Biochemist: The target is the protein component of ribonuclease P from Tepidimonas. The site mixes arginines and lysines with exposed hydrophobic side chains, so how does an 87-residue minibinder cover the greasy parts while accommodating so much positive charge?

The target sequence is: MVRARPVPPSSPTLTHARVQPLRRRAQFEAVLASPPMVQTAHFALHGRLWSADDAAWRATFGAPGPWLGLVVPRRWARRAVTRNAIKRQVRAVAALHPPPAGAWVVRLKRAWPTSEFPSATSAPLRRAVRAELLQLLAQRLPQRLTAHRAQEPAC

The starting binder is: MSEYFRKELAELIKEYFKENPDVLDKLMSSDAESPEEIVEKLIELIKESGGDEELLELIESAVENGKSSAVYAVVRIAFLEEEGDYD

Predicted complex (target, then binder):
């Protein structure tokens, strides 16, 4: 019997989970109540892992998720076309690398300098955004979750 | 932390960020990773921006009583209200 890594279950949640959008302000508040789980230079990822023992979960989120919310402040991306491009990239990367069951918020926390990225939707900006989101969701989050699981009792 | 204390703190923090948007920006862009670090950064930023004696007293009292997570939760609410645009 092994507890360090779950046996690949036939559970639909683990093999075919679709990321679903957070809808309500209370859901964003509940996720943002914790500090970022992982960060990059321009993004923070907040998360609350699903637990069957969390009595408040069903009232706040319903199903285990994964749920995803986006916070892309105007102070860091002044033009709406830029904000929408970032949101599309967050959704695309999260679809390729879904976080585990739980509720998650990706938050833009810093602007890209206009001296380096003068165009709001330029190919260089899109590549920089994509690379950082892959770092956040495909590298740093899995590494953090693996480190967290390594602290559980060995089987 | 009492509901009255939390409500009063929330109102003071919201008004402070409205008057000092650069503090909110610096706080939300920091690399701080824990409620304690974030609240300590907030205290530092308030002091650097000319201070606010009433607000600092409430925040520092809350920290002294081990309530940094509660202060952080109030900050997150104020941030979302000021942001207004989330999806």
């Amino acid at each position: 019997m092994v507890r360090a890594r779950p046996v690949p279950p036939s559970s639909p949640t683990l093999t075919h989970a679709r990321v679903q959008p957070l809808r309500r302000r209370a859901q964003f508040e509940a996720v943002l109540a914790s500090p970022p789980m992982v960060q990059t230079a321009h993004f923070a990822l907040h998360g609350r892992l699903w637990s069957a023992d969390d009595a408040a979960w069903r009232a706040t989120f319903g199903a285990p998720g994964p749920w995803l919310g986006l916070v892309v402040p105007r102070r860091w991306a002044r033009r709406a076309v830029t904000r929408n491009a970032i949101k599309r990239q967050v959704r695309a990367v999260a679809a390729l690398h879904p976080p585990p069951a739980g509720a998650w918020v990706v938050r833009l926390k810093r602007a890209w300098p206009t001296s380096e990225f003068p165009s709001a939707t330029s190919a260089p900006l899109r590549r920089a955004v994509r690379a950082e989101l892959l770092q956040l969701l495909a590298q740093r989050l899995p590494q953090r979750l693996t480190a967290h699981r390594a602290q559980e009792p060995a089987c | 932390m009492s509901e009255y204390f939390r409500k009063e703190l929330a109102e003071l923090i919201k008004e402070y960020f409205k008057e000092n948007p650069d503090v909110l920006d610096k706080l939300m862009s920091s690399d701080a990773e824990s409620p304690e670090e974030i609240v300590e950064k907030l205290i530092e930023l308030i002091k650097e921006s000319g201070g606010d004696e009433e607000l600092l007293e409430l925040i520092e009292s809350a920290v002294e009583n081990g309530k940094s997570s509660a202060v952080y939760a109030v900050v997150r609410i104020a941030f979302l209200e000021e942001e207004g645009d989330y999806d």

Structural biologist: We can follow that through variants, each compared with the parent sequence, meaning the best design up to that point. All structures and binding effects here are computed, not measured.

Biochemist: Mutations always refer to the binder, then. What does glutamate 81 to aspartate do?

Structural biologist: It is predicted to be neutral, and the parent sequence stays. Glu81, in helix 5, lies against target Arg25 and forms a salt bridge with it. The shorter aspartate gives up the packing but keeps the bridge, which suggests that charge matters more than length here.

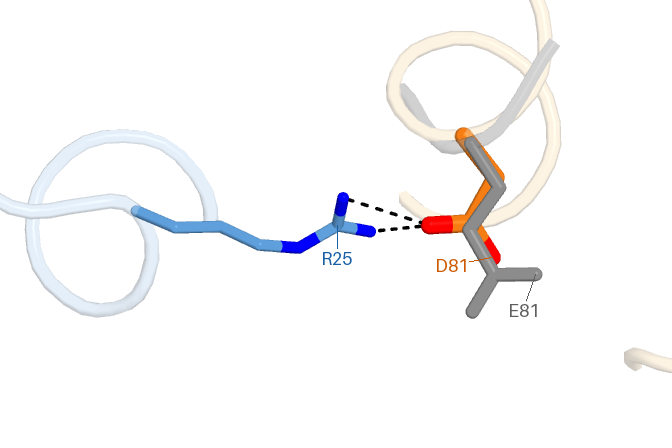
Glutamate 81 to aspartate beside target Arg25, with the old side chain gray, the new one orange and target residues blue. In every panel, a dashed line is a polar contact in that particular model; the discussion ignores those that don't recur across predictions.

Biochemist: And leucine 80 to histidine with tyrosine 86 to tryptophan?

Structural biologist: Computed binding goes down. Leu80, in helix 5, nestles against target Phe28, Glu29 and Leu32, while Tyr86, in the terminal loop, rests on target Arg25 and Phe28. The variant has no reliable pose. A polar ring may suit that patch poorly, or tryptophan may be too bulky.

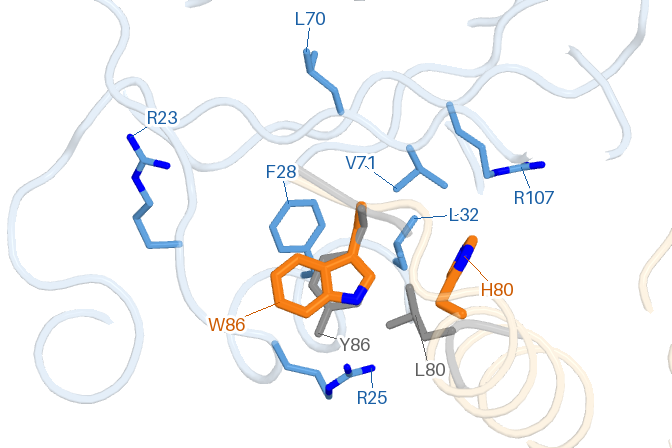
Leucine 80 to histidine and tyrosine 86 to tryptophan, near target Arg25, Phe28 and Leu32.

Biochemist: What about glutamate 81 to leucine?

Structural biologist: That is predicted to be deleterious. Leucine cannot form the salt bridge to target Arg25, and the binder's placement becomes uncertain. Since aspartate is tolerated, the missing negative charge is the likely cause.

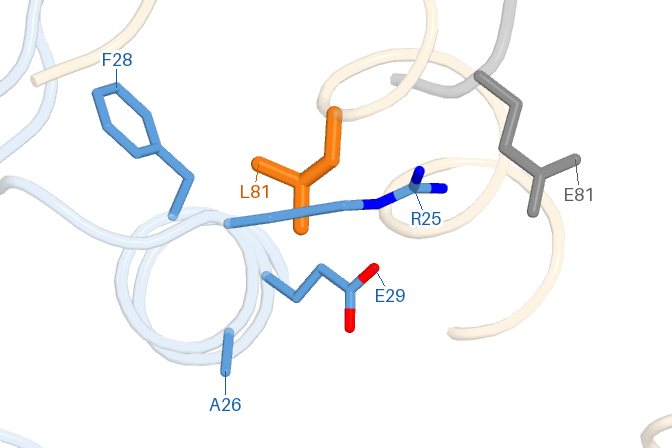
Glutamate 81 to leucine near target Arg25 and Glu29, with the variant overlaid on the parent pose.

Biochemist: How does aspartate 31 to tryptophan fare with aspartate 85 to lysine?

Structural biologist: Predicted binding is reduced. Both are loop residues: Asp31 pairs with target Lys109 and Arg110, and Asp85 with target Arg83 and Lys87. No dependable pose emerges, but removing both acids and adding a lysine plausibly makes a poorer match for a basic surface.

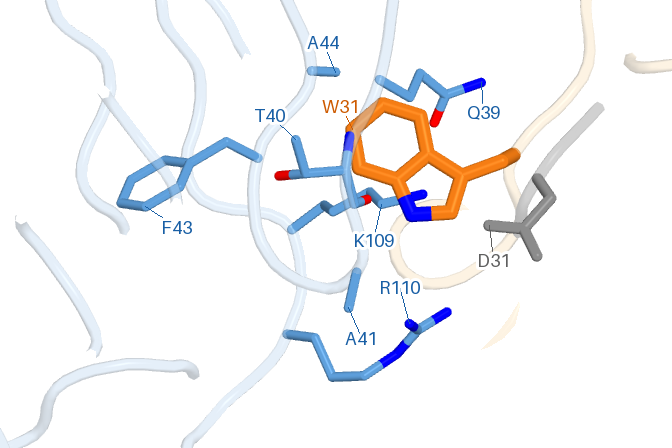
Aspartate 31 to tryptophan near target Gln39, Lys109 and Arg110, with the variant overlaid on the parent pose.

Biochemist: Take isoleucine 77 to alanine with aspartate 85 to serine.

Structural biologist: The pair is predicted to be beneficial and becomes the parent sequence. Ile77, in helix 5, leans on target Glu29, whereas alanine only grazes it and target Arg25. Ser85 gives up the salt bridges to target Arg83 and Lys87 and just brushes target Val71. These sparser contacts do not explain the gain, and neither mutation can be credited alone.

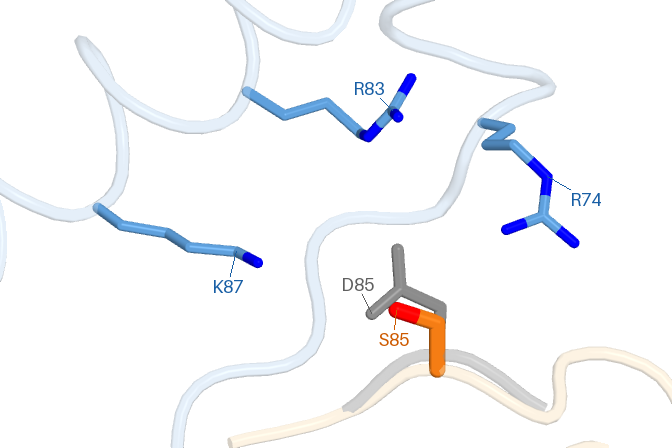
Aspartate 85 to serine, with target Arg74, Arg83 and Lys87.

Biochemist: From that parent, what about aspartate 25 to isoleucine and phenylalanine 79 to tyrosine?

Structural biologist: They are predicted to impair binding. In helix 2, Ile25 still lies against target Arg75 and Trp76 but lacks the aspartate's salt bridge to that arginine. In helix 5, Tyr79 keeps the phenylalanine's contact with target Arg107 but loses target Val71. Either loss could matter, and a new hydrogen bond from binder Ser29 to the backbone of target Lys109 apparently fails to compensate.

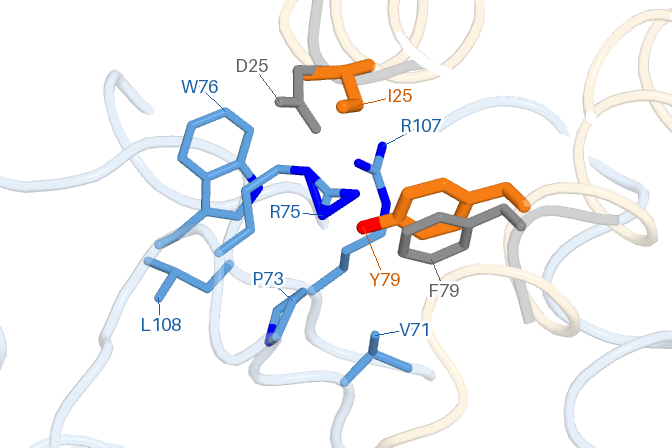
Aspartate 25 to isoleucine and phenylalanine 79 to tyrosine, with target Val71, Arg75, Trp76 and Arg107.

Biochemist: And phenylalanine 79 to tryptophan with glutamate 83 to arginine?

Structural biologist: Computed binding goes down sharply. Glu83, in helix 5, sits on target Pro73 and pairs with target Arg75, so an arginine there could turn attraction into repulsion. Tryptophan might also crowd target Val71 and Arg107. Without a credible pose, both remain conjectures.

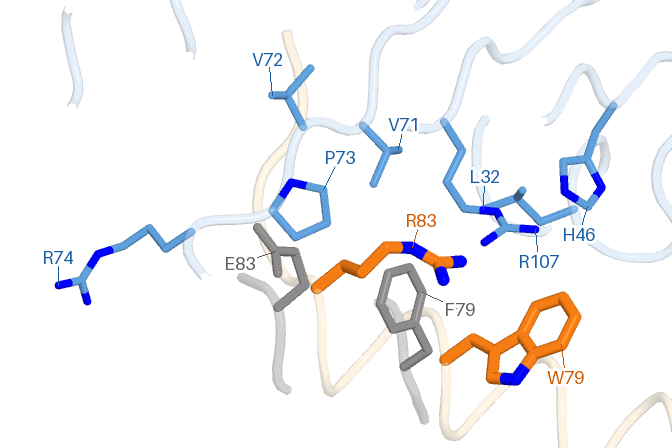
Phenylalanine 79 to tryptophan and glutamate 83 to arginine, near target Val71, Pro73 and Arg107.

Biochemist: What happens with arginine 76 to aspartate and alanine 77 to leucine?

Structural biologist: Predicted binding is essentially unchanged, so the parent sequence stays, although the pose differs. Arg76, in helix 5, lies on target Leu32, close to the like charge of target Arg107. Asp76 instead forms a salt bridge with Arg107, packs against it and target Pro73, and hydrogen-bonds to target Trp76. Leu77 reaches target Phe28, Glu29 and Leu32. Attractive new contacts in another pose need not add up to a gain.

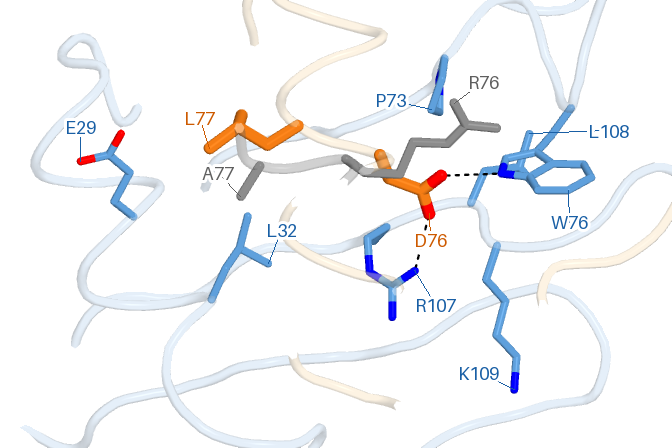
Arginine 76 to aspartate and alanine 77 to leucine, near target Leu32, Trp76 and Arg107, with the parent overlaid on the variant's pose.

Biochemist: How about aspartate 25 to leucine with arginine 76 to lysine?

Structural biologist: That scores far below the parent sequence in predicted binding, with no trustworthy placement. Leucine cannot pair with target Arg75, and lysine retains the positive charge that sits near target Arg107 in the parent. The variant may thus lose an attraction while keeping a repulsion.

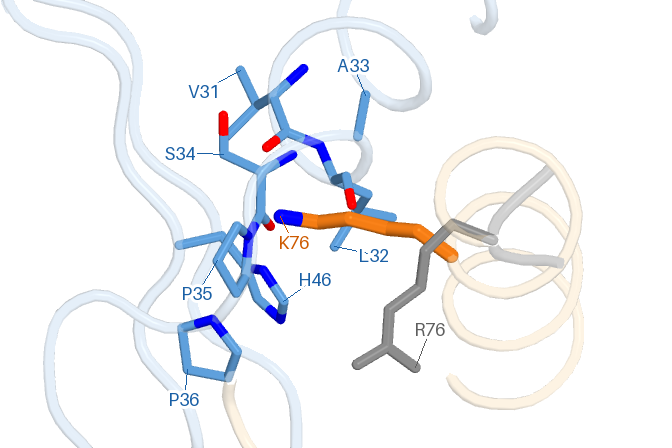
Arginine 76 to lysine near target Leu32 and His46, with the variant overlaid on the parent pose.

Biochemist: Alanine 77 to arginine, together with glutamate 83 to tryptophan?

Structural biologist: The combination is predicted to be strongly deleterious. Tryptophan removes the acid that pairs with target Arg75, and arginine puts a long, positive side chain where alanine skims target Arg25 and Glu29. Either could be responsible, as the pose is unresolved.

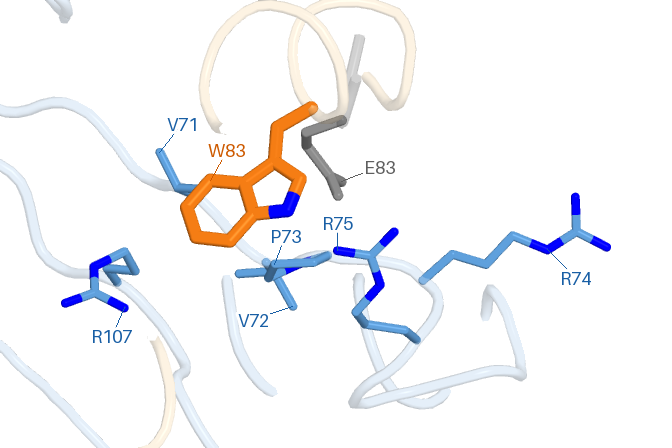
Glutamate 83 to tryptophan, near target Pro73, Arg75 and Arg107.

Biochemist: What of serine 30 to glutamine with alanine 77 to aspartate?

Structural biologist: Predicted binding is greatly reduced. Ser30, in a loop, only brushes target Gln39 and Lys109, so its contacts explain little. Asp77 might be repelled by target Glu29, and aspartate is a poor helix former, but there is no firm pose to support either idea.

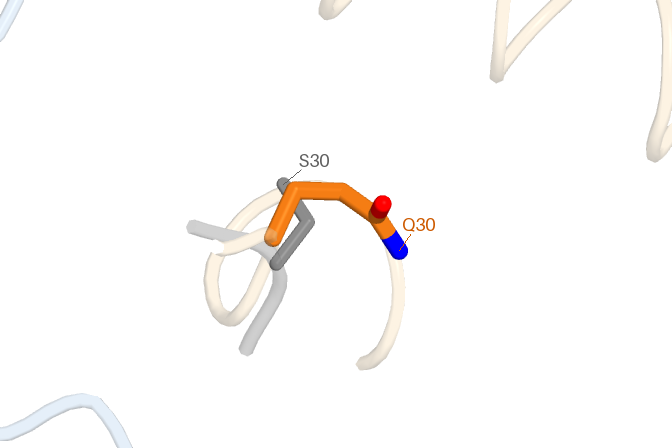
Serine 30 to glutamine, with the variant overlaid on the parent pose and no target residue near enough to draw.

Biochemist: And serine 30 to glutamate with leucine 80 to isoleucine?

Structural biologist: Computed binding goes down steeply, and the binder has no well-defined position. Isoleucine branches closer to the backbone than leucine and may fit less well against target Phe28, Glu29 and Leu32. Alternatively, the loop may need its small serine, since both variants that replace it fare badly.

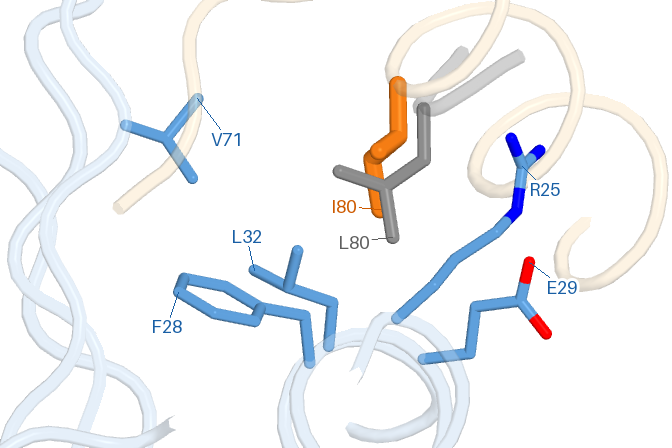
Leucine 80 to isoleucine, with target Phe28, Glu29 and Leu32.

Biochemist: What does aspartate 31 to glutamate do alone?

Structural biologist: It is predicted to impair binding. In the parent, Asp31 bridges to target Lys109 and Arg110 while its backbone hydrogen-bonds to target Gln39. Glutamate keeps the charge, yet the pose becomes doubtful. I infer that this loop needs the geometry of the shorter acid.

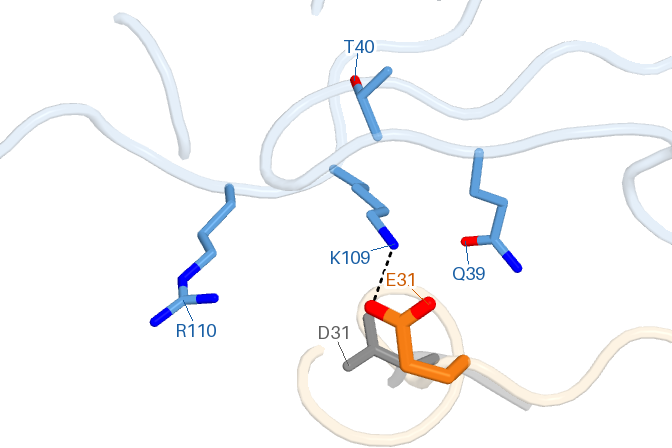
Aspartate 31 to glutamate, with target Gln39, Lys109 and Arg110.

Biochemist: Consider glutamate 81 to lysine with aspartate 87 to serine.

Structural biologist: The variant scores below the parent sequence in predicted binding. Lys81 hardly reaches target Arg25 and has the same charge. At the binder's terminus, Ser87 retains the backbone hydrogen bond to target Leu70 but loses the packing on target Lys87 and the salt bridges to it and target Arg91. Binder Asp25 also slips off target Trp76. Weaker charge complementarity is the likely explanation.

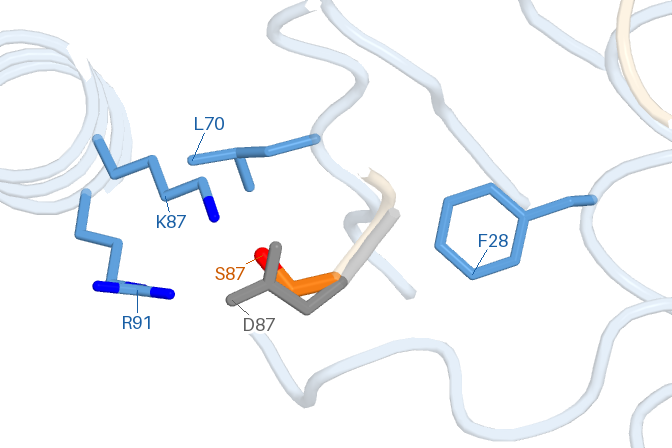
Aspartate 87 to serine, with target Leu70, Lys87 and Arg91.

Biochemist: How do serine 34 to tyrosine and arginine 76 to phenylalanine fare?

Structural biologist: They are predicted to be highly deleterious. Ser34, in a loop, lightly touches target Pro35, and Arg76 rests on target Leu32. Either new ring could be too bulky or rigid for its surroundings, though no convincing pose shows that.

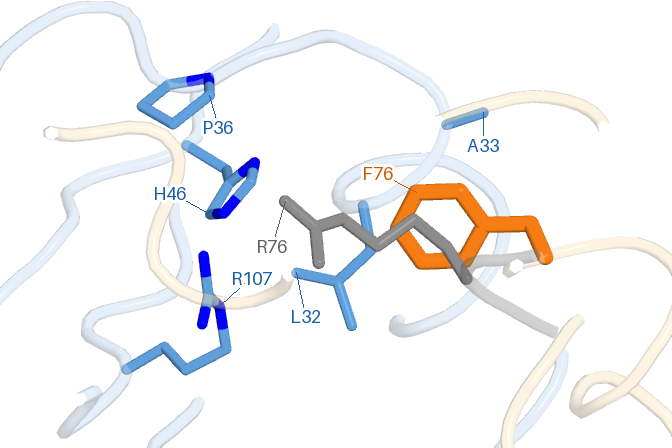
Arginine 76 to phenylalanine near target Leu32, His46 and Arg107, with the variant overlaid on the parent pose.

Biochemist: And leucine 24 to glycine with glutamate 81 to valine?

Structural biologist: Predicted binding is reduced. Leu24 grazes target Arg75, while glycine makes no consistent contact and may loosen helix 2. Val81 touches target Arg25 without a salt bridge, again consistent with a need for an acid. Binder Phe79 also moves from target Val71 and Arg107 to Arg75, and binder Ser85 gains a backbone hydrogen bond with target Val72.

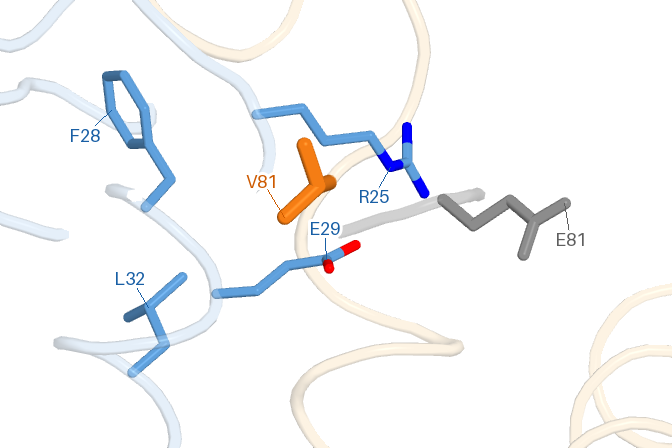
Glutamate 81 to valine near target Arg25 and Glu29, with the parent overlaid on the variant's pose.

Biochemist: What about arginine 76 to methionine?

Structural biologist: Computed binding goes up substantially, and this becomes the parent sequence. Methionine preserves the packing on target Leu32 without placing a positive charge near target Arg107. Relief of that repulsion by a flexible, hydrophobic side chain is the probable reason. Lysine keeps the charge, phenylalanine is more rigid and aspartate leaves Leu32, although each of those comes with a second mutation.

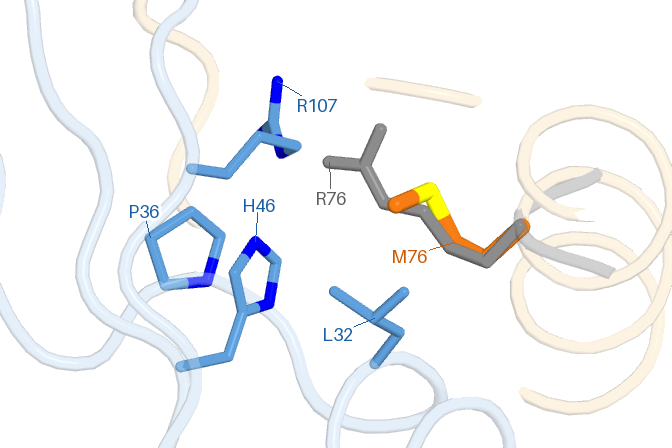
Arginine 76 to methionine, with target Leu32, Pro36, His46 and Arg107.

Biochemist: And glutamate 83 to aspartate with tyrosine 86 to glutamine?

Structural biologist: That is predicted to be deleterious. Asp83 keeps the contacts with target Pro73 and Arg75, but Gln86 holds only target Phe28, losing Arg25, and the salt bridge from binder Glu81 to Arg25 disappears too. Binder Leu24, Phe79 and Ser85 gain contacts with target Arg75, Pro73 and Val72, respectively. The tyrosine may help position Arg25, but the shorter acid could also contribute to the decline.

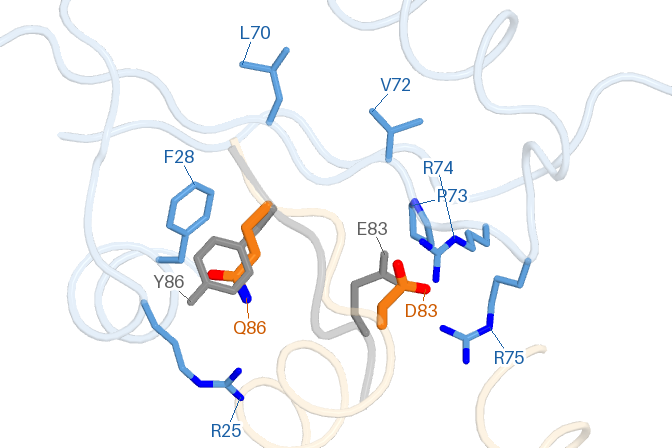
Glutamate 83 to aspartate and tyrosine 86 to glutamine, with target Arg25, Phe28, Pro73 and Arg75.

Biochemist: Which design comes out best overall?

Structural biologist: The one carrying arginine 76 to methionine, isoleucine 77 to alanine and aspartate 85 to serine. It scores far above the starting binder in predicted binding, and its interface is modelled with confidence.

Its sequence is: MSEYFRKELAELIKEYFKENPDVLDKLMSSDAESPEEIVEKLIELIKESGGDEELLELIESAVENGKSSAVYAVVMAAFLEEEGSYD

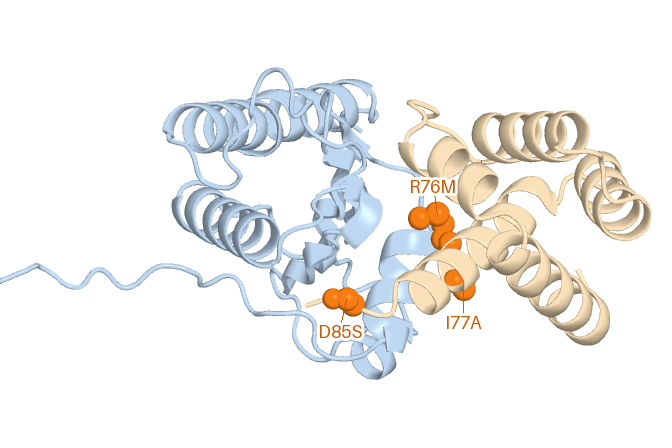
The final complex, with the target pale blue, the binder pale orange and side chains that differ from the start as orange spheres.

Biochemist: So what does this target want from a binder?

Structural biologist: The predictions favor a hydrophobic face on helix 5, bordered by well-placed acids. Binder Met76 and Leu80 cover target Leu32, Leu80 and Tyr86 meet target Phe28, Phe79 lies against target Val71 and Arg107, and Tyr72 rests on target Ala33 to Pro35. Position 76 does best with a flexible, uncharged side chain, and small residues at 77 and 85 are favored as a pair.

Around that face, binder Asp25 and Glu83 pair with target Arg75, Glu81 with target Arg25, Asp31 with target Lys109 and Arg110, and Asp87 with target Lys87 and Arg91. Position 81 accepts either acid, while 31 prefers aspartate. The predictions argue against removing these acids, placing positive charge beside the target's arginines, or introducing larger rings, though much of that evidence comes from paired mutations.